# Side-chain swaps in a minibinder against Mini-ribonuclease 3

The target is Mini-ribonuclease 3 from Bacillota, a compact member of the RNase III family.

Target sequence: MQKEELSKDPHLLNPLVLAFLGDATYSHCVRYHLIAKGLVKPNVLHKTANQYVSAKAQANILLTLMPLFTEEEAAVVRRGRNAKSGSSAKNADIIDYRHATAFEALVGYLYLCGKEERLAEIMEQAFAIVEGVYGHE

The binder is a 70-residue miniprotein that faces the target with two helices and the loop between them.

Starting binder sequence: NEEAKEKKKKKILALLRFGLRSFKKGHVAFDRFMKFLEKESKNPNPEVRKLAKKQIKEVKAIEAKRRAAQ

Computed backbone of the complex, before any changes:
Amino acid sequence: MQKEELSKDPHLLNPLVLAFLGDATYSHCVRYHLIAKGLVKPNVLHKTANQYVSAKAQANILLTLMPLFTEEEAAVVRRGRNAKSGSSAKNADIIDYRHATAFEALVGYLYLCGKEERLAEIMEQAFAIVEGVYGHE
Amino acid sequence: NEEAKEKKKKKILALLRFGLRSFKKGHVAFDRFMKFLEKESKNPNPEVRKLAKKQIKEVKAIEAKRRAAQ
């Protein structure tokens, strides 16, 4: 598959554009992961996938991994978290949404930069966090 | 409760292991990872403290070798 050339460096893209792509990229990784685990019934796939892709799950992943991001990654996360700062700031729900957007912006960023190994590492940790599994020996 | 404490402990231990692998690959910087390690070296759980302190020594040794090689 030929790779299309970007007209802008990914760090210059609007974080909501990065999150737009990151939403699809993360969902793809989740779906592949679940199929690889042997989940083949469509209703089970949908229900299970939601546990990984919900705003609450993504917020938890982001906050858990934050100390271990590179400086470059942390900068993208800050931009993504602030992308929708406005008058509708509410309690935990809006905070979860902002963190989820930041996580998706990071995923989109790493994808566009071609950082395949780093993205795979982040996905592995994200899935472990959702699953509560400690099999990384 | 005890189940929740055990899950929290296992999560932090996994993060310490991931962090060390990430540091060795050159992804997370010394100062950022050291800050995380120093925080966890004061964790209420003794197993977490022990691993964090062990990793502090290892990370400092790796960083010293890297700077000597520059």

The site on the target joins a largely nonpolar stretch (T64, L65, P67, L68) to a polar helix face (E117, R118, E121, Q125), with E71 at one edge and the C-terminal tail around Y134 at another. Binder helix 1 runs from the tail to the polar face, while the loop and helix 2 cover the region around L68.

All structures and effects described here come from computation, with no experimental measurement. Each mutant is built on and compared with the baseline, the best design up to that point. Swapped residues always belong to the binder.

## K7D+G19Q

Both positions lie in helix 1, where K7 grazes target Y134 and G19 grazes target L68. The pair is predicted to diminish binding severely. The mutant has no reliable placement on the target and is dropped. Glutamine may crowd the space beside L68, but its effect cannot be separated from the charge reversal at position 7.

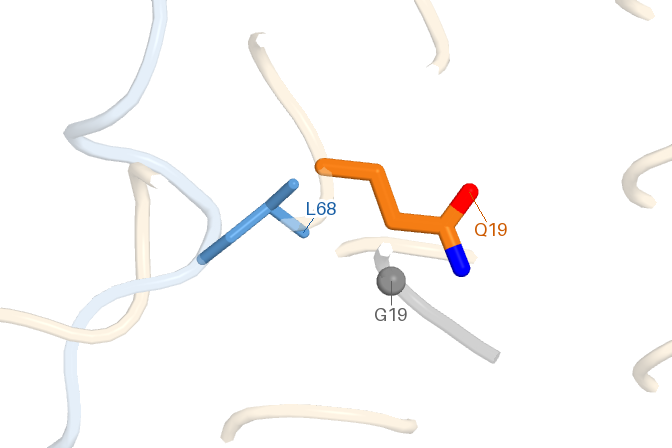
G19Q near target L68, with the mutant laid onto the earlier design's pose; in close-ups the old side chain is gray, the new one orange and target residues blue. Only one of the repeated predictions is pictured each time, with dashes for its possible hydrogen bonds; only those that persist from model to model count as bonds in the text.

## K7Y

This swap puts an aromatic ring in place of K7, which only brushes target Y134. Binding is predicted to diminish sharply, and the baseline stands. No credible binding mode emerges, a loss that the lysine's faint contact does not explain.

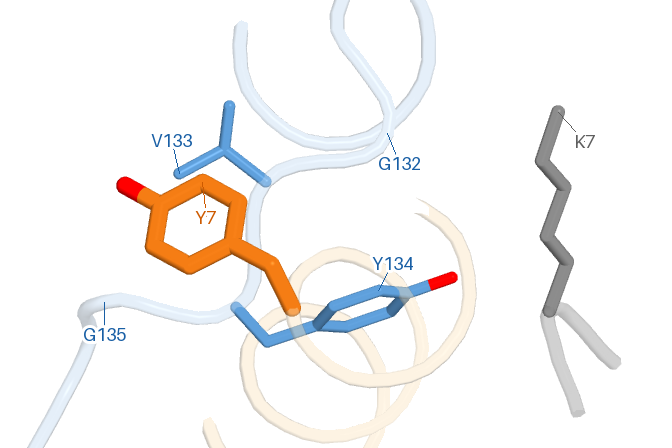
K7Y beside target G132, V133, Y134 and G135, with the mutant laid onto the earlier design's pose.

## H27Y

Loop residue H27 rests against target R118 and hydrogen-bonds to target E121. Tyrosine is predicted to leave binding about unchanged and is not adopted here. Y27 still meets R118, but the hydrogen bond disappears, as does the contact between binder V28 and target L68. The larger ring may suit the arginine well enough to offset these losses.

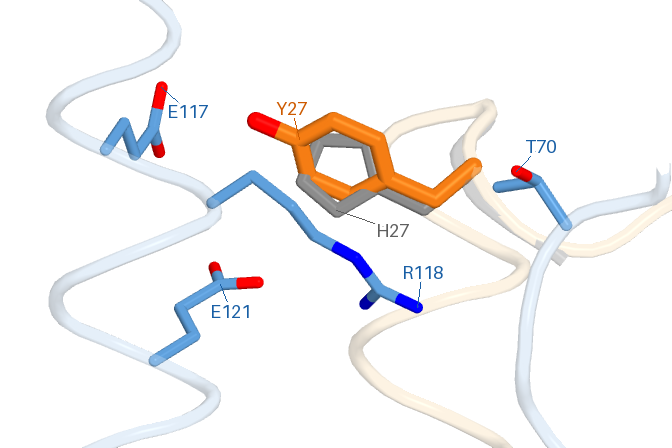
H27Y with target T70, E117, R118 and E121.

## V28T

V28, also in the loop, lies against target L68. Threonine is predicted to diminish binding greatly, so valine stays. The complex can no longer be modelled with confidence. Because the two side chains are nearly the same shape, the likely cause is a hydroxyl replacing a methyl in nonpolar surroundings, which could disturb the interface or the loop itself.

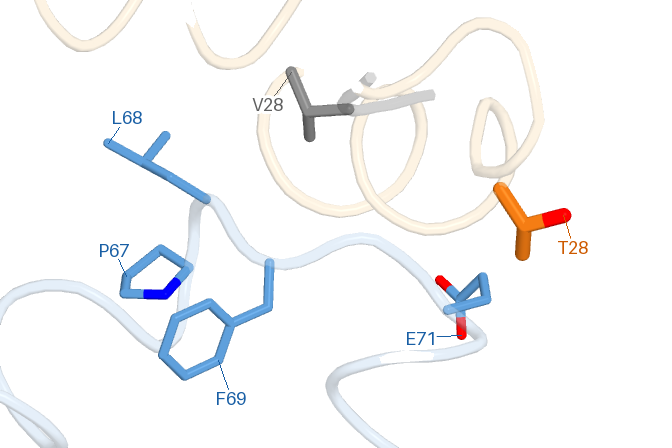
V28T near target P67, L68, F69 and E71, with the mutant laid onto the earlier design's pose.

## F18L

From helix 1, F18 reaches target L65, L68, E121 and Q125. Leucine is predicted to diminish binding drastically and is rejected. The mutant finds no dependable position on the target. Leucine is hydrophobic too, but probably lacks the size and flat surface to span the gap between the target's two helices.

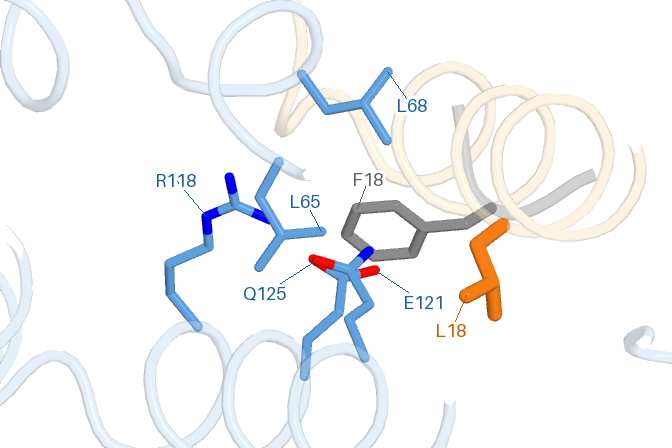
F18L with target L65, L68, R118, E121 and Q125.

## K8E+F18W

In helix 1, K8 has no lasting contact with the target, while F18 sits among target L65, L68, E121 and Q125. Together the swaps are predicted to boost binding, and this mutant becomes the baseline. W18 keeps L65, L68 and Q125 and trades E121 for R118 and I122, whereas E8 remains unengaged. The larger indole plausibly fills the hollow better, although a contribution from E8 to the lysine-rich helix cannot be excluded.

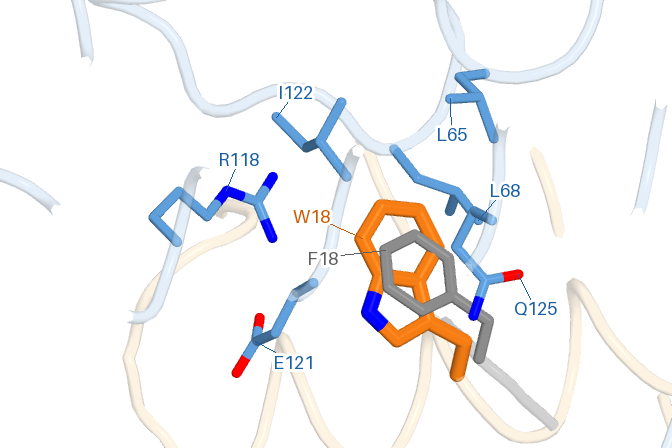
F18W with target L65, L68, R118, E121, I122 and Q125.

## F33K

F33 in helix 2 leans on target L68. With lysine here, binding is predicted to diminish steeply, and the swap is discarded. No trustworthy complex results. A charged, flexible side chain is probably a poor substitute for the ring that helps bury L68.

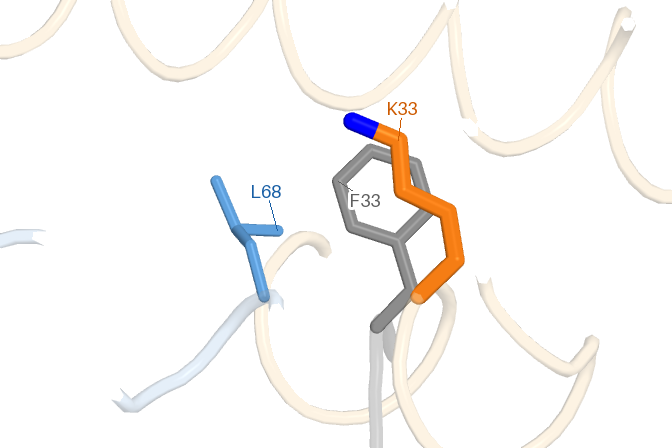
F33K beside target L68.

## K11E+R32Y

K11 in helix 1 touches target T64 and Y134. R32 in helix 2 touches target P67, hydrogen-bonds to the F69 backbone and forms a salt bridge with E71, though it is also close to the like charge of target R78. The combination is predicted to diminish binding greatly and is not kept. Its placement on the target is uncertain. Tyrosine cannot reproduce the salt bridge, and glutamate brings negative charge toward an acidic site, so either swap could be responsible.

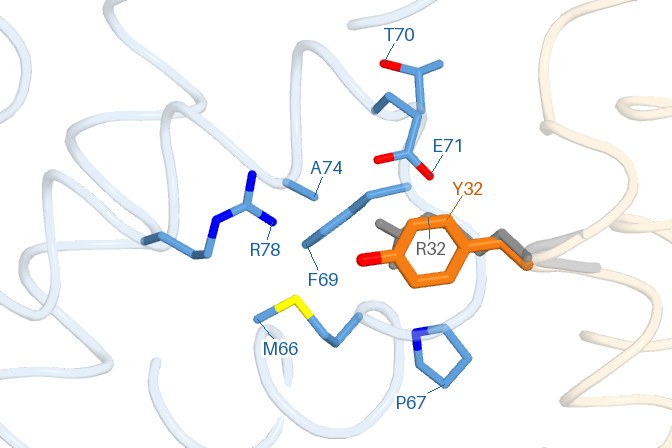
R32Y among target M66, P67, F69, T70, E71, A74 and R78, with the mutant laid onto the earlier design's pose.

## K10R+H27Y

K10 in helix 1 lies against target Y134, and in the present baseline loop residue H27 lies against target R118. This mutant is predicted to boost binding and takes over as the baseline. R10 retains Y134, while Y27 retains R118 and adds target T70. Arginine's flat guanidinium generally pairs well with aromatic rings, and tyrosine reaches farther than histidine. H27Y alone was neutral before K8E+F18W, so the gain could reflect R10, the new background or both.

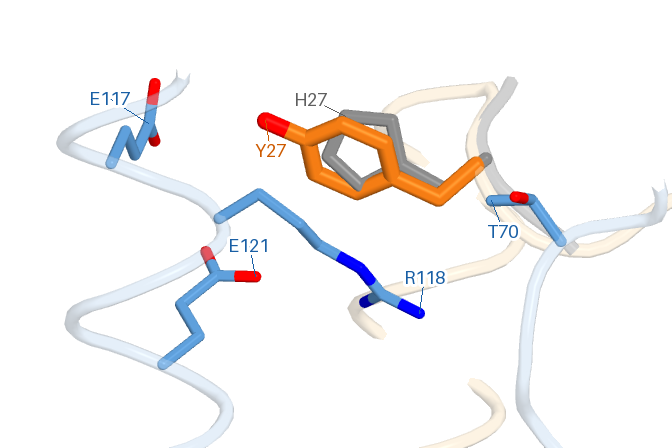
H27Y with target T70, E117, R118 and E121.

## V28T+F33N

V28 in the loop and F33 in helix 2 both contact target L68. The double swap is predicted to diminish binding severely, leaving the baseline in place. The mutant lacks a convincing docked arrangement. As with V28T and F33K separately, polar groups seem ill suited to the shell around L68.

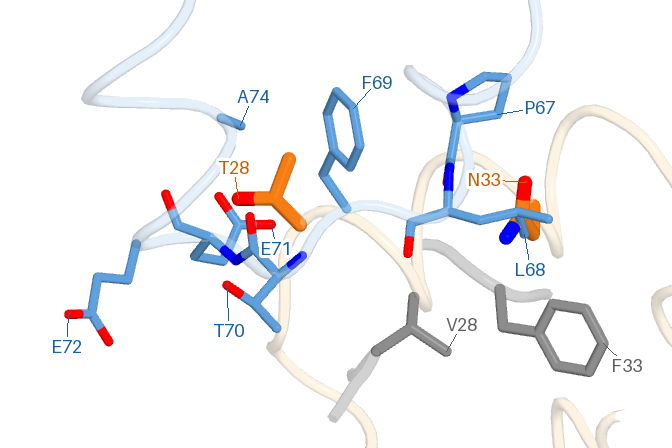
V28T+F33N near target P67, L68, F69, T70, E71, E72 and A74, with the mutant laid onto the earlier design's pose.

## Y27F+F36Q

Y27 touches target T70 and R118, and F36 in helix 2 covers target P67 and L68. Binding is predicted to diminish heavily, and neither swap is retained. No well-defined complex is obtained. Replacing a nonpolar ring with an amide over P67 and L68 is the larger chemical change, but the missing hydroxyl at position 27 may also matter.

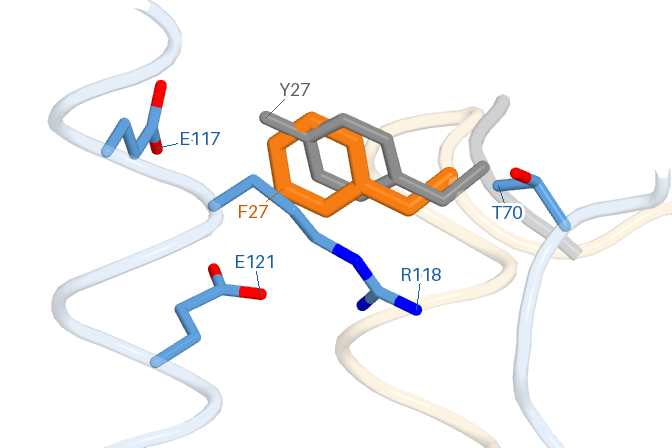
Y27F with target T70, E117, R118 and E121.

## W18A+R32N

W18 contacts target L65, L68, R118, I122 and Q125, while R32 bonds to the target F69 backbone and pairs with E71. These swaps are predicted to diminish binding drastically and are set aside. The binder cannot be placed reliably. Alanine presumably leaves the hollow empty, in line with F18L, and asparagine lacks arginine's reach and charge.

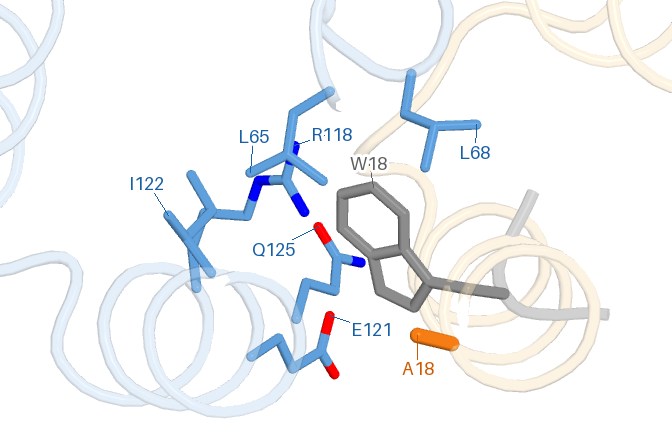
W18A with target L65, L68, R118, E121, I122 and Q125.

## A14Y+R32L

A14 in helix 1 sits against target Y134, and R32 makes its polar links to target F69 and E71. The mutant is predicted to diminish binding greatly, so the baseline holds. Y14 touches target Q125, A128 and Y134 and hydrogen-bonds to Q125, and binder Y27 shifts from T70 to E121. L32 touches E71 but makes neither polar link. Losing those links, or wedging a large ring in at position 14, may outweigh the added contacts.

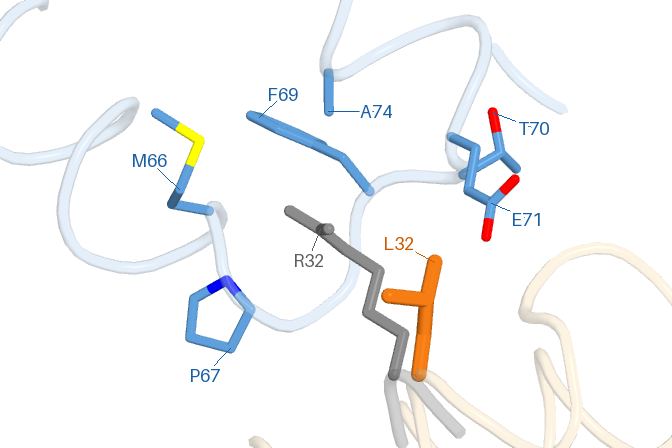
R32L with target M66, P67, F69, T70, E71 and A74.

## A29S

Loop residue A29 makes no persistent contact with the target. Serine is predicted to boost binding and is carried into a new baseline. S29 only skims target E71, and binder R32 now rests against E71 without the salt bridge. These contacts do not clearly explain the gain, though a small polar residue may suit the loop at this acidic edge.

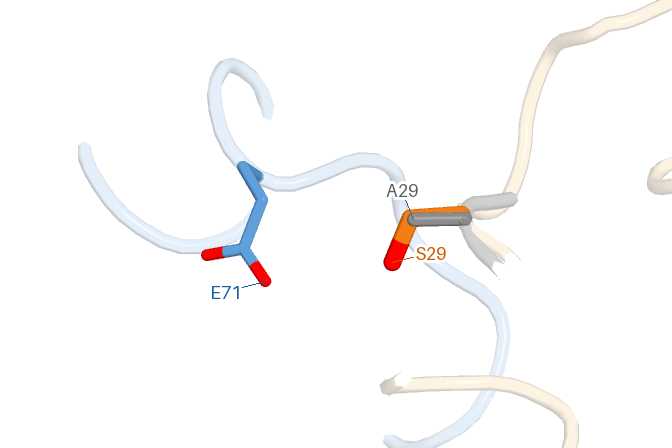
A29S beside target E71.

## K11S+Y27N

K11 lies along target T64 and Y134, and Y27 along target T70 and R118. Shortening both is predicted to diminish binding sharply, and the mutant is rejected. S11 merely grazes V133 and Y134, and N27 keeps only T70. Elsewhere, binder R10, R17 and W18 lose their contacts with target Y134, E137 and L65, respectively. The smaller side chains appear to loosen the seating of helix 1, though their shares are unresolved.

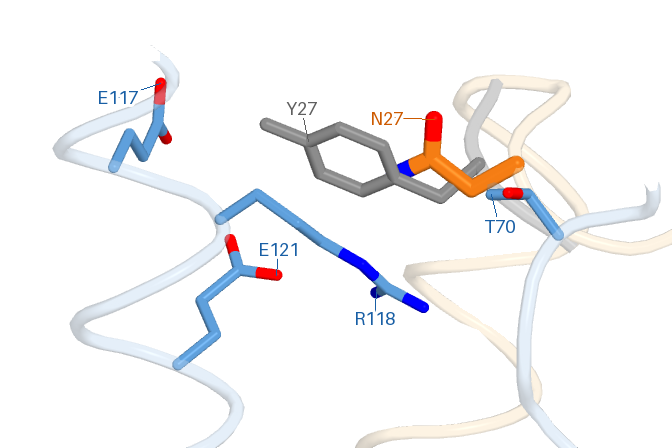
Y27N with target T70, E117, R118 and E121.

## R17Q+F36W

R17 in helix 1 touches target E137 and forms a salt bridge with it, while F36 covers target P67 and L68. A large drop in binding is predicted, and the baseline is unchanged. Q17 disengages from the target, W36 meets the same residues as F36, and binder S22 loses its hydrogen bond to target R118. The lost charge pair is a plausible cause, but the bulkier ring might also nudge the binder out of position.

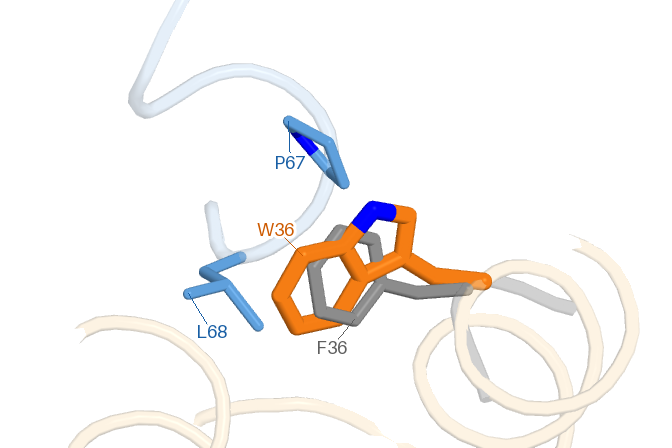
F36W with target P67 and L68.

## K7M+A14F

K7 brushes target G132 and Y134, and A14 sits against Y134. The pair is predicted to diminish binding, less severely than A14Y+R32L, and is not adopted. M7 makes fuller contact with G132 and Y134, while F14 reaches target Q125 and A128 as well as Y134. The added contacts do not account for the decline. Both mutants with a ring at position 14 fare worse, which hints at a preference for a small residue, but neither isolates it.

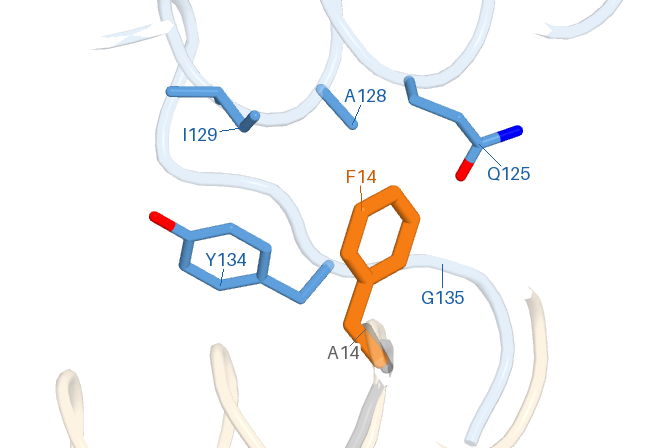
A14F with target Q125, A128, I129, Y134 and G135.

## K7R+G19A

K7 lightly touches target G132 and Y134, and G19 lightly touches target L68. These modest swaps are predicted to diminish binding greatly and are not kept. R7 loses touch with the target, while A19 presses on L68. Binder W18 moves from R118 to E121 and hydrogen-bonds to its backbone, Y27 gives up T70 and gains a hydrogen bond to E117, and R10 leaves Y134. Even a methyl at position 19 may displace helix 1, although R7 could contribute.

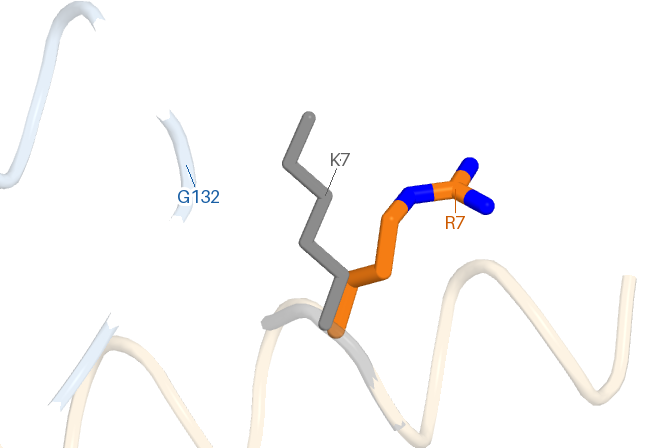
K7R near target G132.

## The final design

The best design carries K8E+K10R+F18W+H27Y+A29S. It is predicted to bind far better than the starting design, and its interface is modelled with confidence.

Final binder sequence: NEEAKEKEKRKILALLRWGLRSFKKGYVSFDRFMKFLEKESKNPNPEVRKLAKKQIKEVKAIEAKRRAAQ

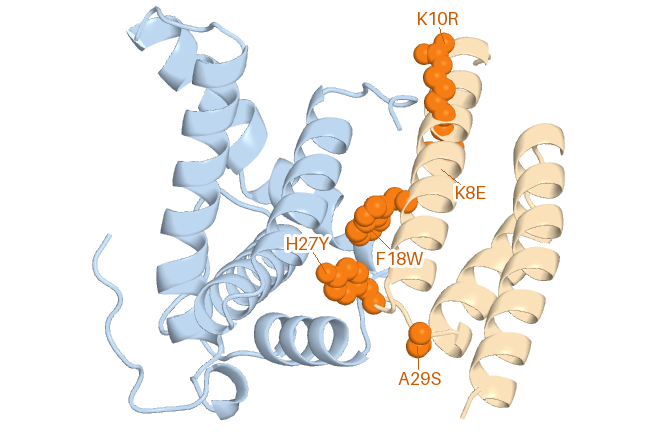
The whole final complex, with the target pale blue, the binder pale orange and side chains that differ from the start shown as orange spheres.

## What the target wants from a binder

The predictions favor a nonpolar shell around target L68, built from binder L15, W18, V28, F33 and F36. Position 18 calls for a large aromatic side chain, with tryptophan reaching L65, R118 and I122. Polar swaps at 28 and 33 are strongly disfavored even alone, and phenylalanine remains the safest choice at 36.

Around this core, the favored design keeps long, positively charged side chains: R10 and K11 against target Y134, R17 paired with E137, and K25 paired with E117 and E121. Binder R32 hydrogen-bonds to the target backbone at M66 and F69, and S22 to target R118. In the loop, the predictions favor tyrosine at 27, against target T70 and R118, and serine at 29 beside E71.

The changes to avoid are a smaller residue at 18, polarity around L68 and, on evidence from paired swaps only, bulk at 14 or 19 and replacement of K11, R17 or R32. K7 is also best left alone, since every mutant that changes it is predicted to bind less well despite its slight contact. Extra contacts alone do not ensure better predicted binding at this site.